User: The target is a plasmid stabilization protein from Cytophagales.

Target sequence: MRVIYTDQSIDSLEEALEFVVEKQKLSPEQASSLKSSLLDRADSLVINPLKGQQEEYLKDLKEGHRRIIEGHFKIIYKIENEAVYITDFFNSRQSPAKMKG

Starting minibinder: QVYERATPEQQKENEKKLKEFLKEIRKKFKEIEEKKEKTEEDKEFLKEQTKYARRLLRRVPFDLAKEDQKEFFVQLFALIKKGKKLLQ

A model of the two together, with the target as the first chain:
């Protein structure tokens, strides 16, 4: 089982890091540490891909999106073709309409 | 696209290239900052290098050894911020 990071998820992660530095006043050092923690957390899904809860906001997509939580972030993923696809790093302080599957 | 972590040998080469990039581009951004007027060539250079620096930033966790990631993340972030400011 592999963890695959989509371009969409990495775009979301970079956008979220810019937001926390610019709007929430985290230092670049803190943003780097946050990025590392989120990626390590997502990597851990290889061991137990089913540990995340079904993501209710994306339920209408009917693609089986799940999430795990790290701090104020939801790590959104789905299991497809024997791989874990990370589709979003969603900051819960943002509008749920921005969440991506 | 798939993001995968580099091997130790690739990490060493990627670090070398990134150090050279940061050294060169910081110098050029400073030279542009010190000019009285920016040429259209200066503006295009700022745009292209800021865009490239963003691509490098997103690859830091995959291209570099973990112990180096914070240092290079901070340097690239500062470079991008300066590039955006100089384009205002």
């Amino acid at each position: 089982m592999r963890v695959i990071y989509t371009d969409q998820s990495i775009d979301s992660l970079e956008e979220a890091l810019e937001f926390v530095v610019e709007k929430q006043k985290l230092s670049p050092e803190q943003a780097s540490s946050l990025k590392s923690s989120l990626l390590d957390r997502a990597d851990s899904l290889v061991i137990n891909p089913l540990k995340g809860q079904q993501e209710e906001y994306l339920k209408d997509l009917k693609e089986g999106h799940r999430r795990i939580i790290e701090g104020h972030f939801k790590i959104i993923y789905k299991i497809e073709n024997e791989a874990v696809y990370i589709t979003d790093f969603f900051n819960s302080r943002q509008s749920p309409a921005k969440m991506k599957g | 696209q798939v993001y995968e972590r580099a091997t130790p040998e690739q990490q060493k080469e990627n670090e070398k290239k990134l150090k050279e990039f940061l050294k060169e581009i910081r110098k050029k951004f400073k030279e542009i900052e010190e000019k009285k007027e920016k040429t259209e060539e200066d503006k295009e250079f700022l745009k292209e290098q800021t865009k490239y620096a963003r691509r490098l930033l997103r690859r830091v966790p995959f291209d570099l050894a973990k112990e180096d990631q914070k240092e290079f993340f901070v340097q690239l972030f500062a470079l991008i911020k300066k590039g955006k400011k100089l384009l205002q």

All structures and outcomes here are computed predictions, with no binding measurements behind them.

What does the binder edit P61A do in the first trial?

Reply: P61A is predicted to be helpful, and this design becomes the parent for further edits. The proline in helix 2 rests against target K35 and L39, which alanine only grazes. The gain may instead come from alanine's better fit to a helical backbone.

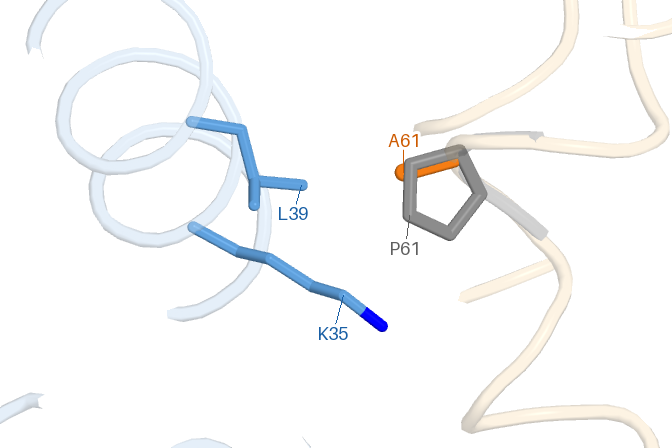
P61A beside target K35 and L39, with the old side chain gray, the new one orange and target residues blue. Each close-up shows one of several predicted models, with close polar atoms joined by dashes; a bond that most other predictions lack is treated as absent in the text.

User: What about Y3V?

Reply: It underperforms in silico and is dropped. In the binder's N-terminal loop, tyrosine lies against target Y5, D7 and I10 and hydrogen-bonds to D7. Valine gains a backbone hydrogen bond with Y5, which apparently does not repay the lost Y5 packing and D7 bond.

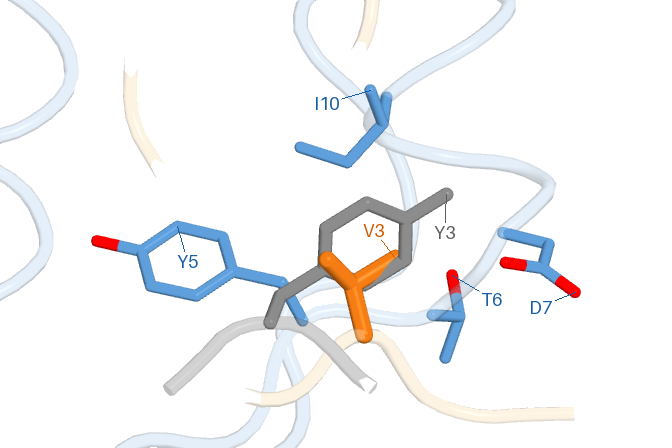
Y3V with target Y5, T6, D7 and I10.

User: How does F77M/K81M fare?

Reply: The pair is superior by the score and joins the parent. In helix 3, M77 keeps phenylalanine's contacts with target E18 and V21 and adds L17 and P28. K81 has no lasting partner, whereas M81 meets target E18, V21 and E22. Flexible nonpolar chains may follow this surface well, though neither edit is isolated.

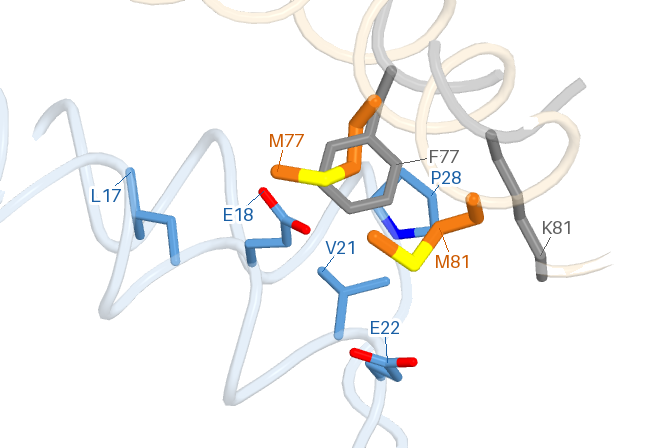
F77M/K81M with target L17, E18, V21, E22 and P28.

User: And Q1S/K84H?

Reply: This is expected to be a much weaker binder, so the parent stays. Binder Q1 touches target D7, and K84 in helix 3 forms salt bridges with target E18 and E22. The variant cannot be placed reliably. Mostly neutral histidine would plausibly forfeit those bridges, but Q1S may also contribute.

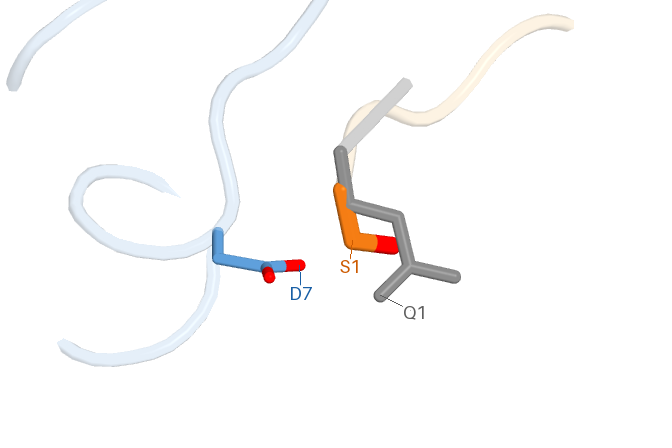
Q1S with target D7.

User: What happens with A78E?

Reply: It outperforms the parent in silico and is kept. Alanine in helix 3 has no consistent target contact, while glutamate sits near the similarly charged target E29. That should be unfavorable, so the pairing does not explain the gain.

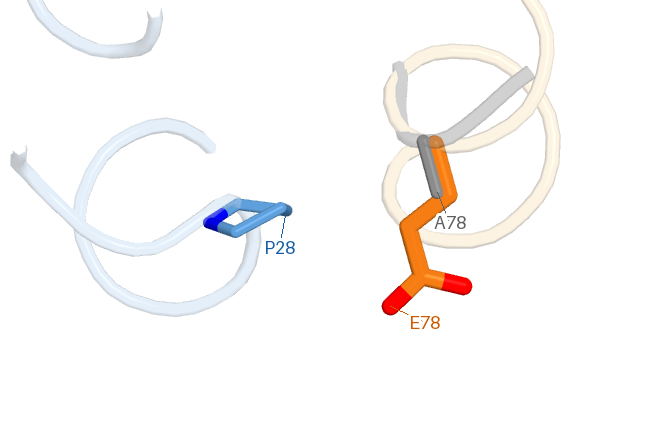
A78E with target P28.

User: What does F62M do?

Reply: It is predicted to be very harmful and is discarded. F62 in helix 2 sits against target Y5 and I10, but methionine holds only Y5. The broad ring may be needed to span both.

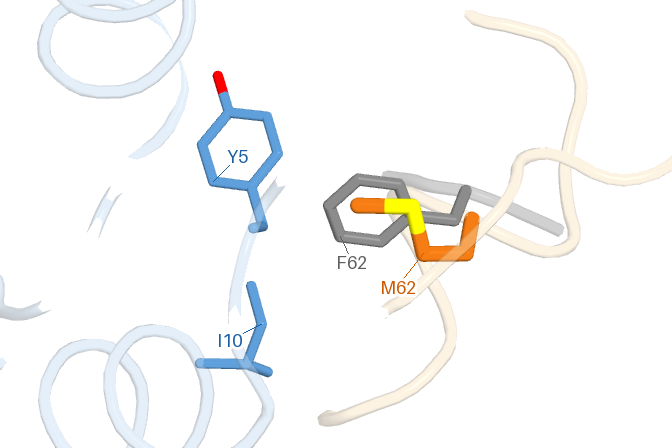
F62M with target Y5 and I10.

User: And F62L?

Reply: F62L is far inferior by the score, so phenylalanine remains. No dependable binding arrangement emerges, leaving the new contacts unknown. As with methionine, hydrophobicity alone seems not to replace the ring.

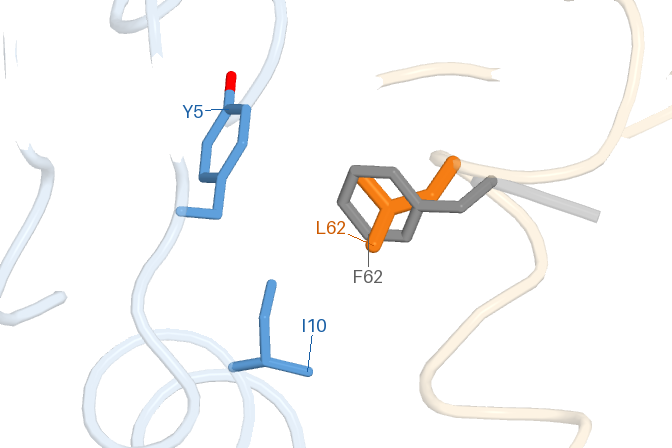
F62L with target Y5 and I10.

User: How about R54Q/L57K?

Reply: It underperforms badly in silico and is rejected. In helix 2, Q54 loses arginine's salt bridge to target E18. K57 keeps the backbone hydrogen bond to target K35 and adds bridges to E14 and E18. However, binder M77 loses target L17 and binder M81 loses E18, suggesting that moving the charge disturbs helix 3 packing.

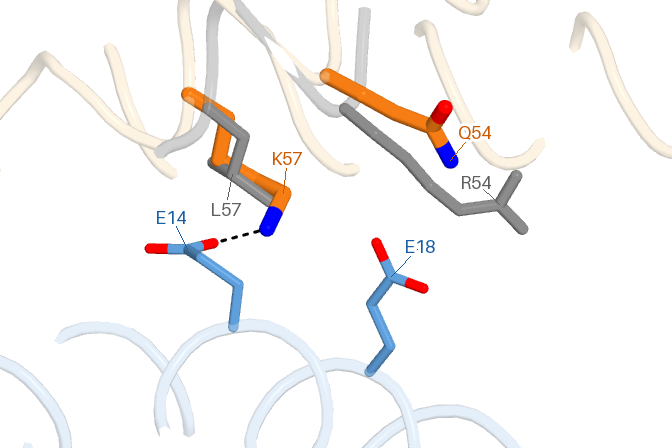
R54Q/L57K with target E14 and E18.

User: What comes of Y3V/L18I?

Reply: This is expected to be a stronger binder and becomes the parent. V3 retains the backbone hydrogen bond that tyrosine now makes with target Y5, plus the Y5 and I10 packing, but gives up T6 and D7. Binder position 18, in helix 1, has no steady contact before or after. Elsewhere, binder R54 and R58 gain packing against target E14 and D11, respectively. Since Y3V alone underperforms in an earlier parent, the difference could reflect L18I or the intervening edits.

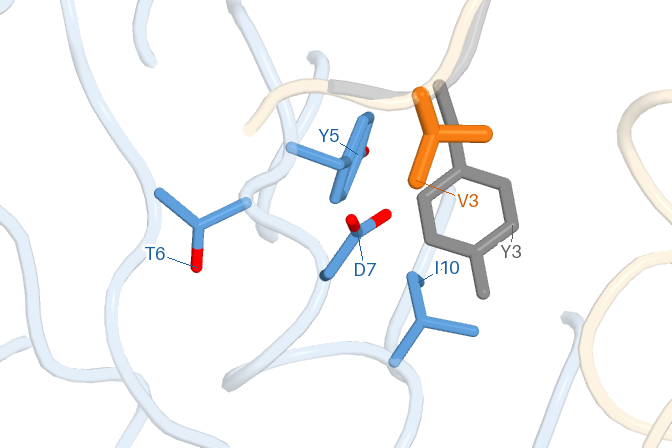
Y3V with target Y5, T6, D7 and I10.

User: What about V74R?

Reply: V74R is predicted to be very harmful and is left out. Both side chains reach target P28 and E29 from helix 3. Binder R54 and L57 lose packing against target E14, and R58 against D11, so the bulkier arginine may shift how the binder sits.

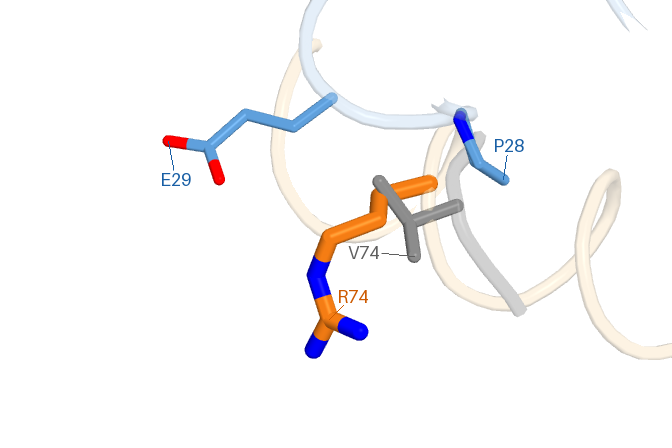
V74R with target P28 and E29.

User: How does E34K/A61L do?

Reply: It is inferior by the score, and the parent stands. Binder position 34, in helix 1, has no stable target partner either way. L61 presses against target L39, which alanine only skims, while binder V3 loses its packing with target Y5. Bulk at 61 may be responsible, but the charge reversal cannot be excluded.

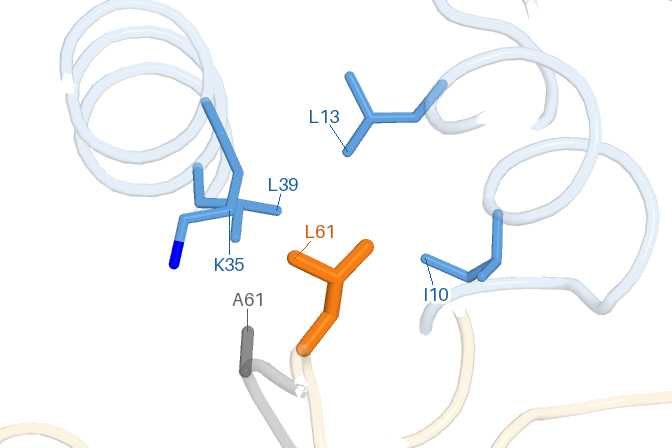
A61L with target I10, L13, K35 and L39.

User: And V2N?

Reply: It is predicted to be harmless, with no real gain, so V2 stays. Both residues lie against target I4, suggesting that this loop contact tolerates a polar side chain.

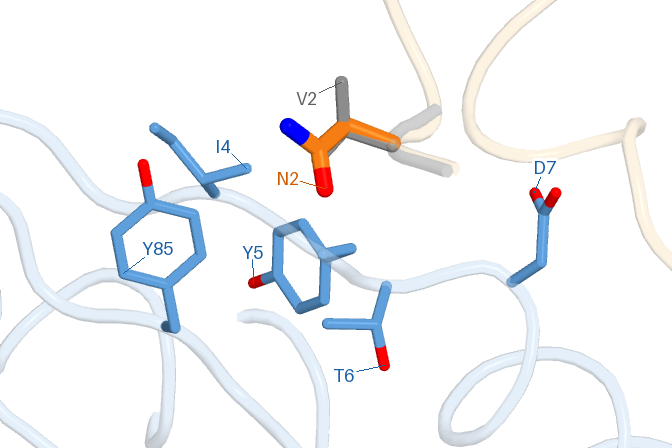
V2N with target I4, Y5, T6, D7 and Y85.

User: What does M77H do?

Reply: It falls far below the parent in silico and is dropped. Methionine covers target L17, E18, V21 and P28, while histidine keeps only P28. A rigid polar ring probably suits this largely nonpolar patch poorly.

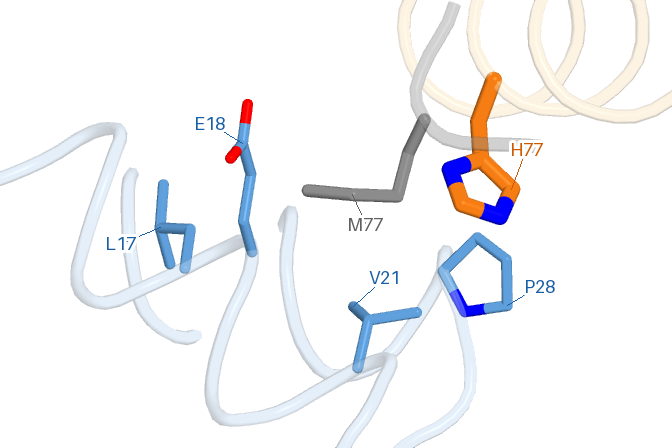
M77H with target L17, E18, V21 and P28.

User: How about K70E?

Reply: It is about level by the score and is not adopted. Either residue in helix 3 only brushes target E29 and S32, which may be why reversing the charge matters little.

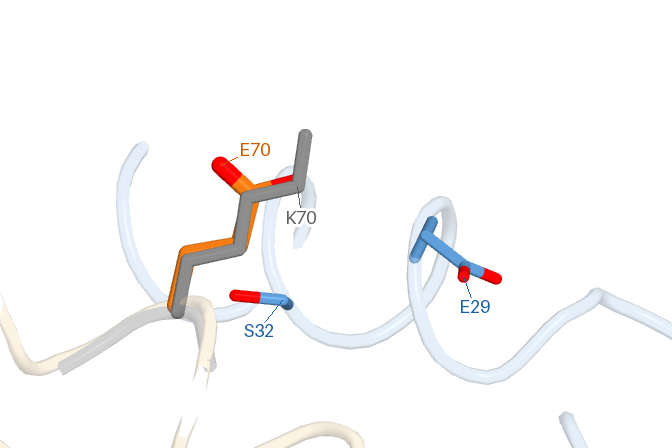
K70E with target E29 and S32.

User: What happens with M77V?

Reply: A much weaker binder is expected, so methionine stays. Valine retains target P28 but loses L17, E18 and V21. It is nonpolar yet loses the same contacts as histidine, suggesting that reach and shape matter here.

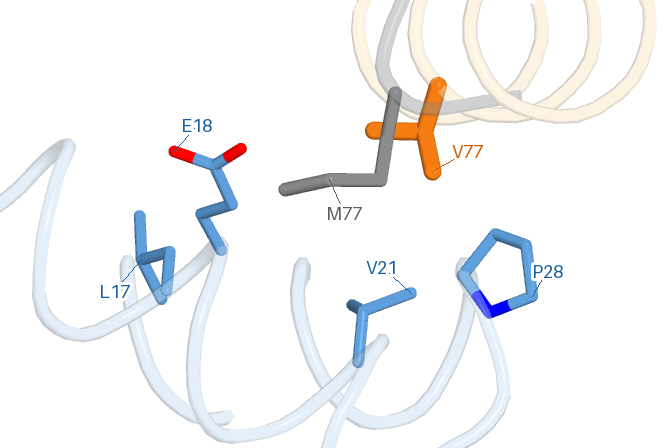
M77V with target L17, E18, V21 and P28.

User: And F73Y?

Reply: It roughly matches the parent in silico and is not carried forward. In helix 3, tyrosine preserves contacts with target A31, S32 and K35, and hydrogen-bonds to E14. Both it and binder M77 lose target L17, so the gains and losses may cancel.

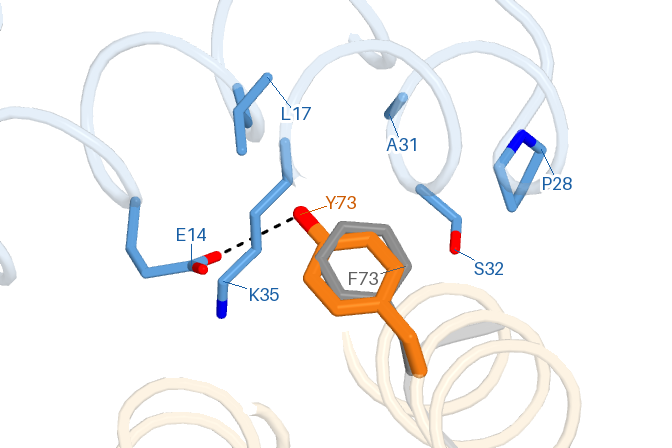
F73Y with target E14, L17, P28, A31, S32 and K35.

User: What comes of F62Y/M81E?

Reply: The pair is far inferior by the score and is rejected. Y62 keeps target I10 but loses Y5. E81 still touches target V21 but brings negative charge close to E18 and E22. Lost packing, repulsion or both could account for the drop.

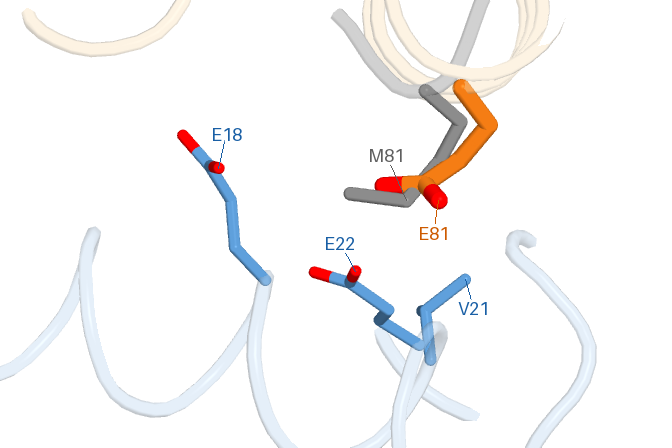
M81E with target E18, V21 and E22.

User: How does V3R/R58L fare?

Reply: It is predicted to be very harmful, leaving the parent unchanged. R3 keeps target I10 and the backbone bond to Y5 but loses the Y5 packing. In helix 2, L58 still meets target I10, D11 and E14 but cannot make arginine's salt bridge to D11. Either loss may matter.

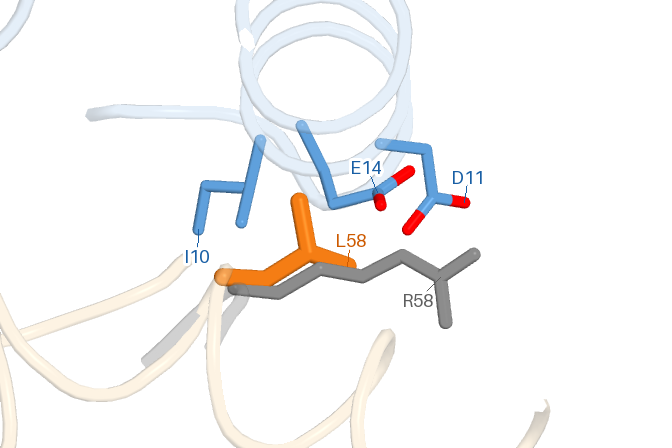
R58L with target I10, D11 and E14.

User: Which design is best overall?

Reply: The design carrying Y3V/L18I/P61A/F77M/A78E/K81M far outperforms the start in silico, and its interface is predicted with confidence.

Final sequence: QVVERATPEQQKENEKKIKEFLKEIRKKFKEIEEKKEKTEEDKEFLKEQTKYARRLLRRVAFDLAKEDQKEFFVQLMELIMKGKKLLQ

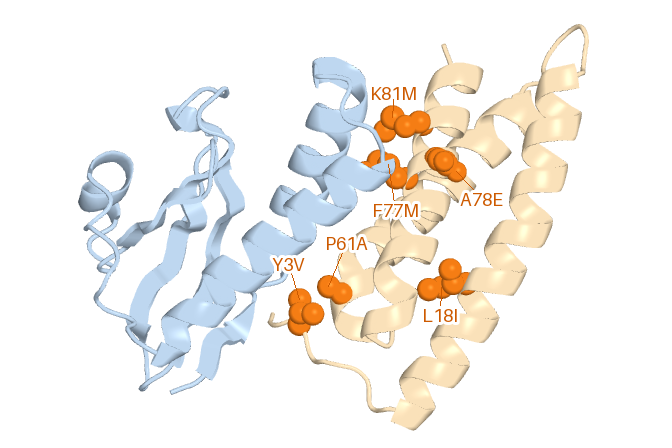
The final complex, with the target pale blue, the binder pale orange and side chains that differ from the start as orange spheres.

User: What does this target want from a binder?

Reply: The predictions favor nonpolar packing supported by well-placed positive charges. Around target Y5 and I10, they favor phenylalanine at binder position 62 and a loop whose residue 3 pairs with the Y5 backbone. Across target L17, V21, P28 and A31, they favor an aromatic ring at binder position 73, compact valine at 74 and long, flexible methionine at 77, with M81 alongside. Binder R58 pairs with target D11, R54 with E18, and K84 with E18 and E22, although the evidence for each comes from combined edits.

Binder positions 2 and 70 tolerate the edits tried, and alanine is preferred to proline at 61. The predictions argue against aliphatic replacements at 62, valine or histidine at 77, and arginine at 74. Less certainly, they also disfavor bulk at 61, negative charge at 81 and removal of the basic residues facing the target's acidic helix.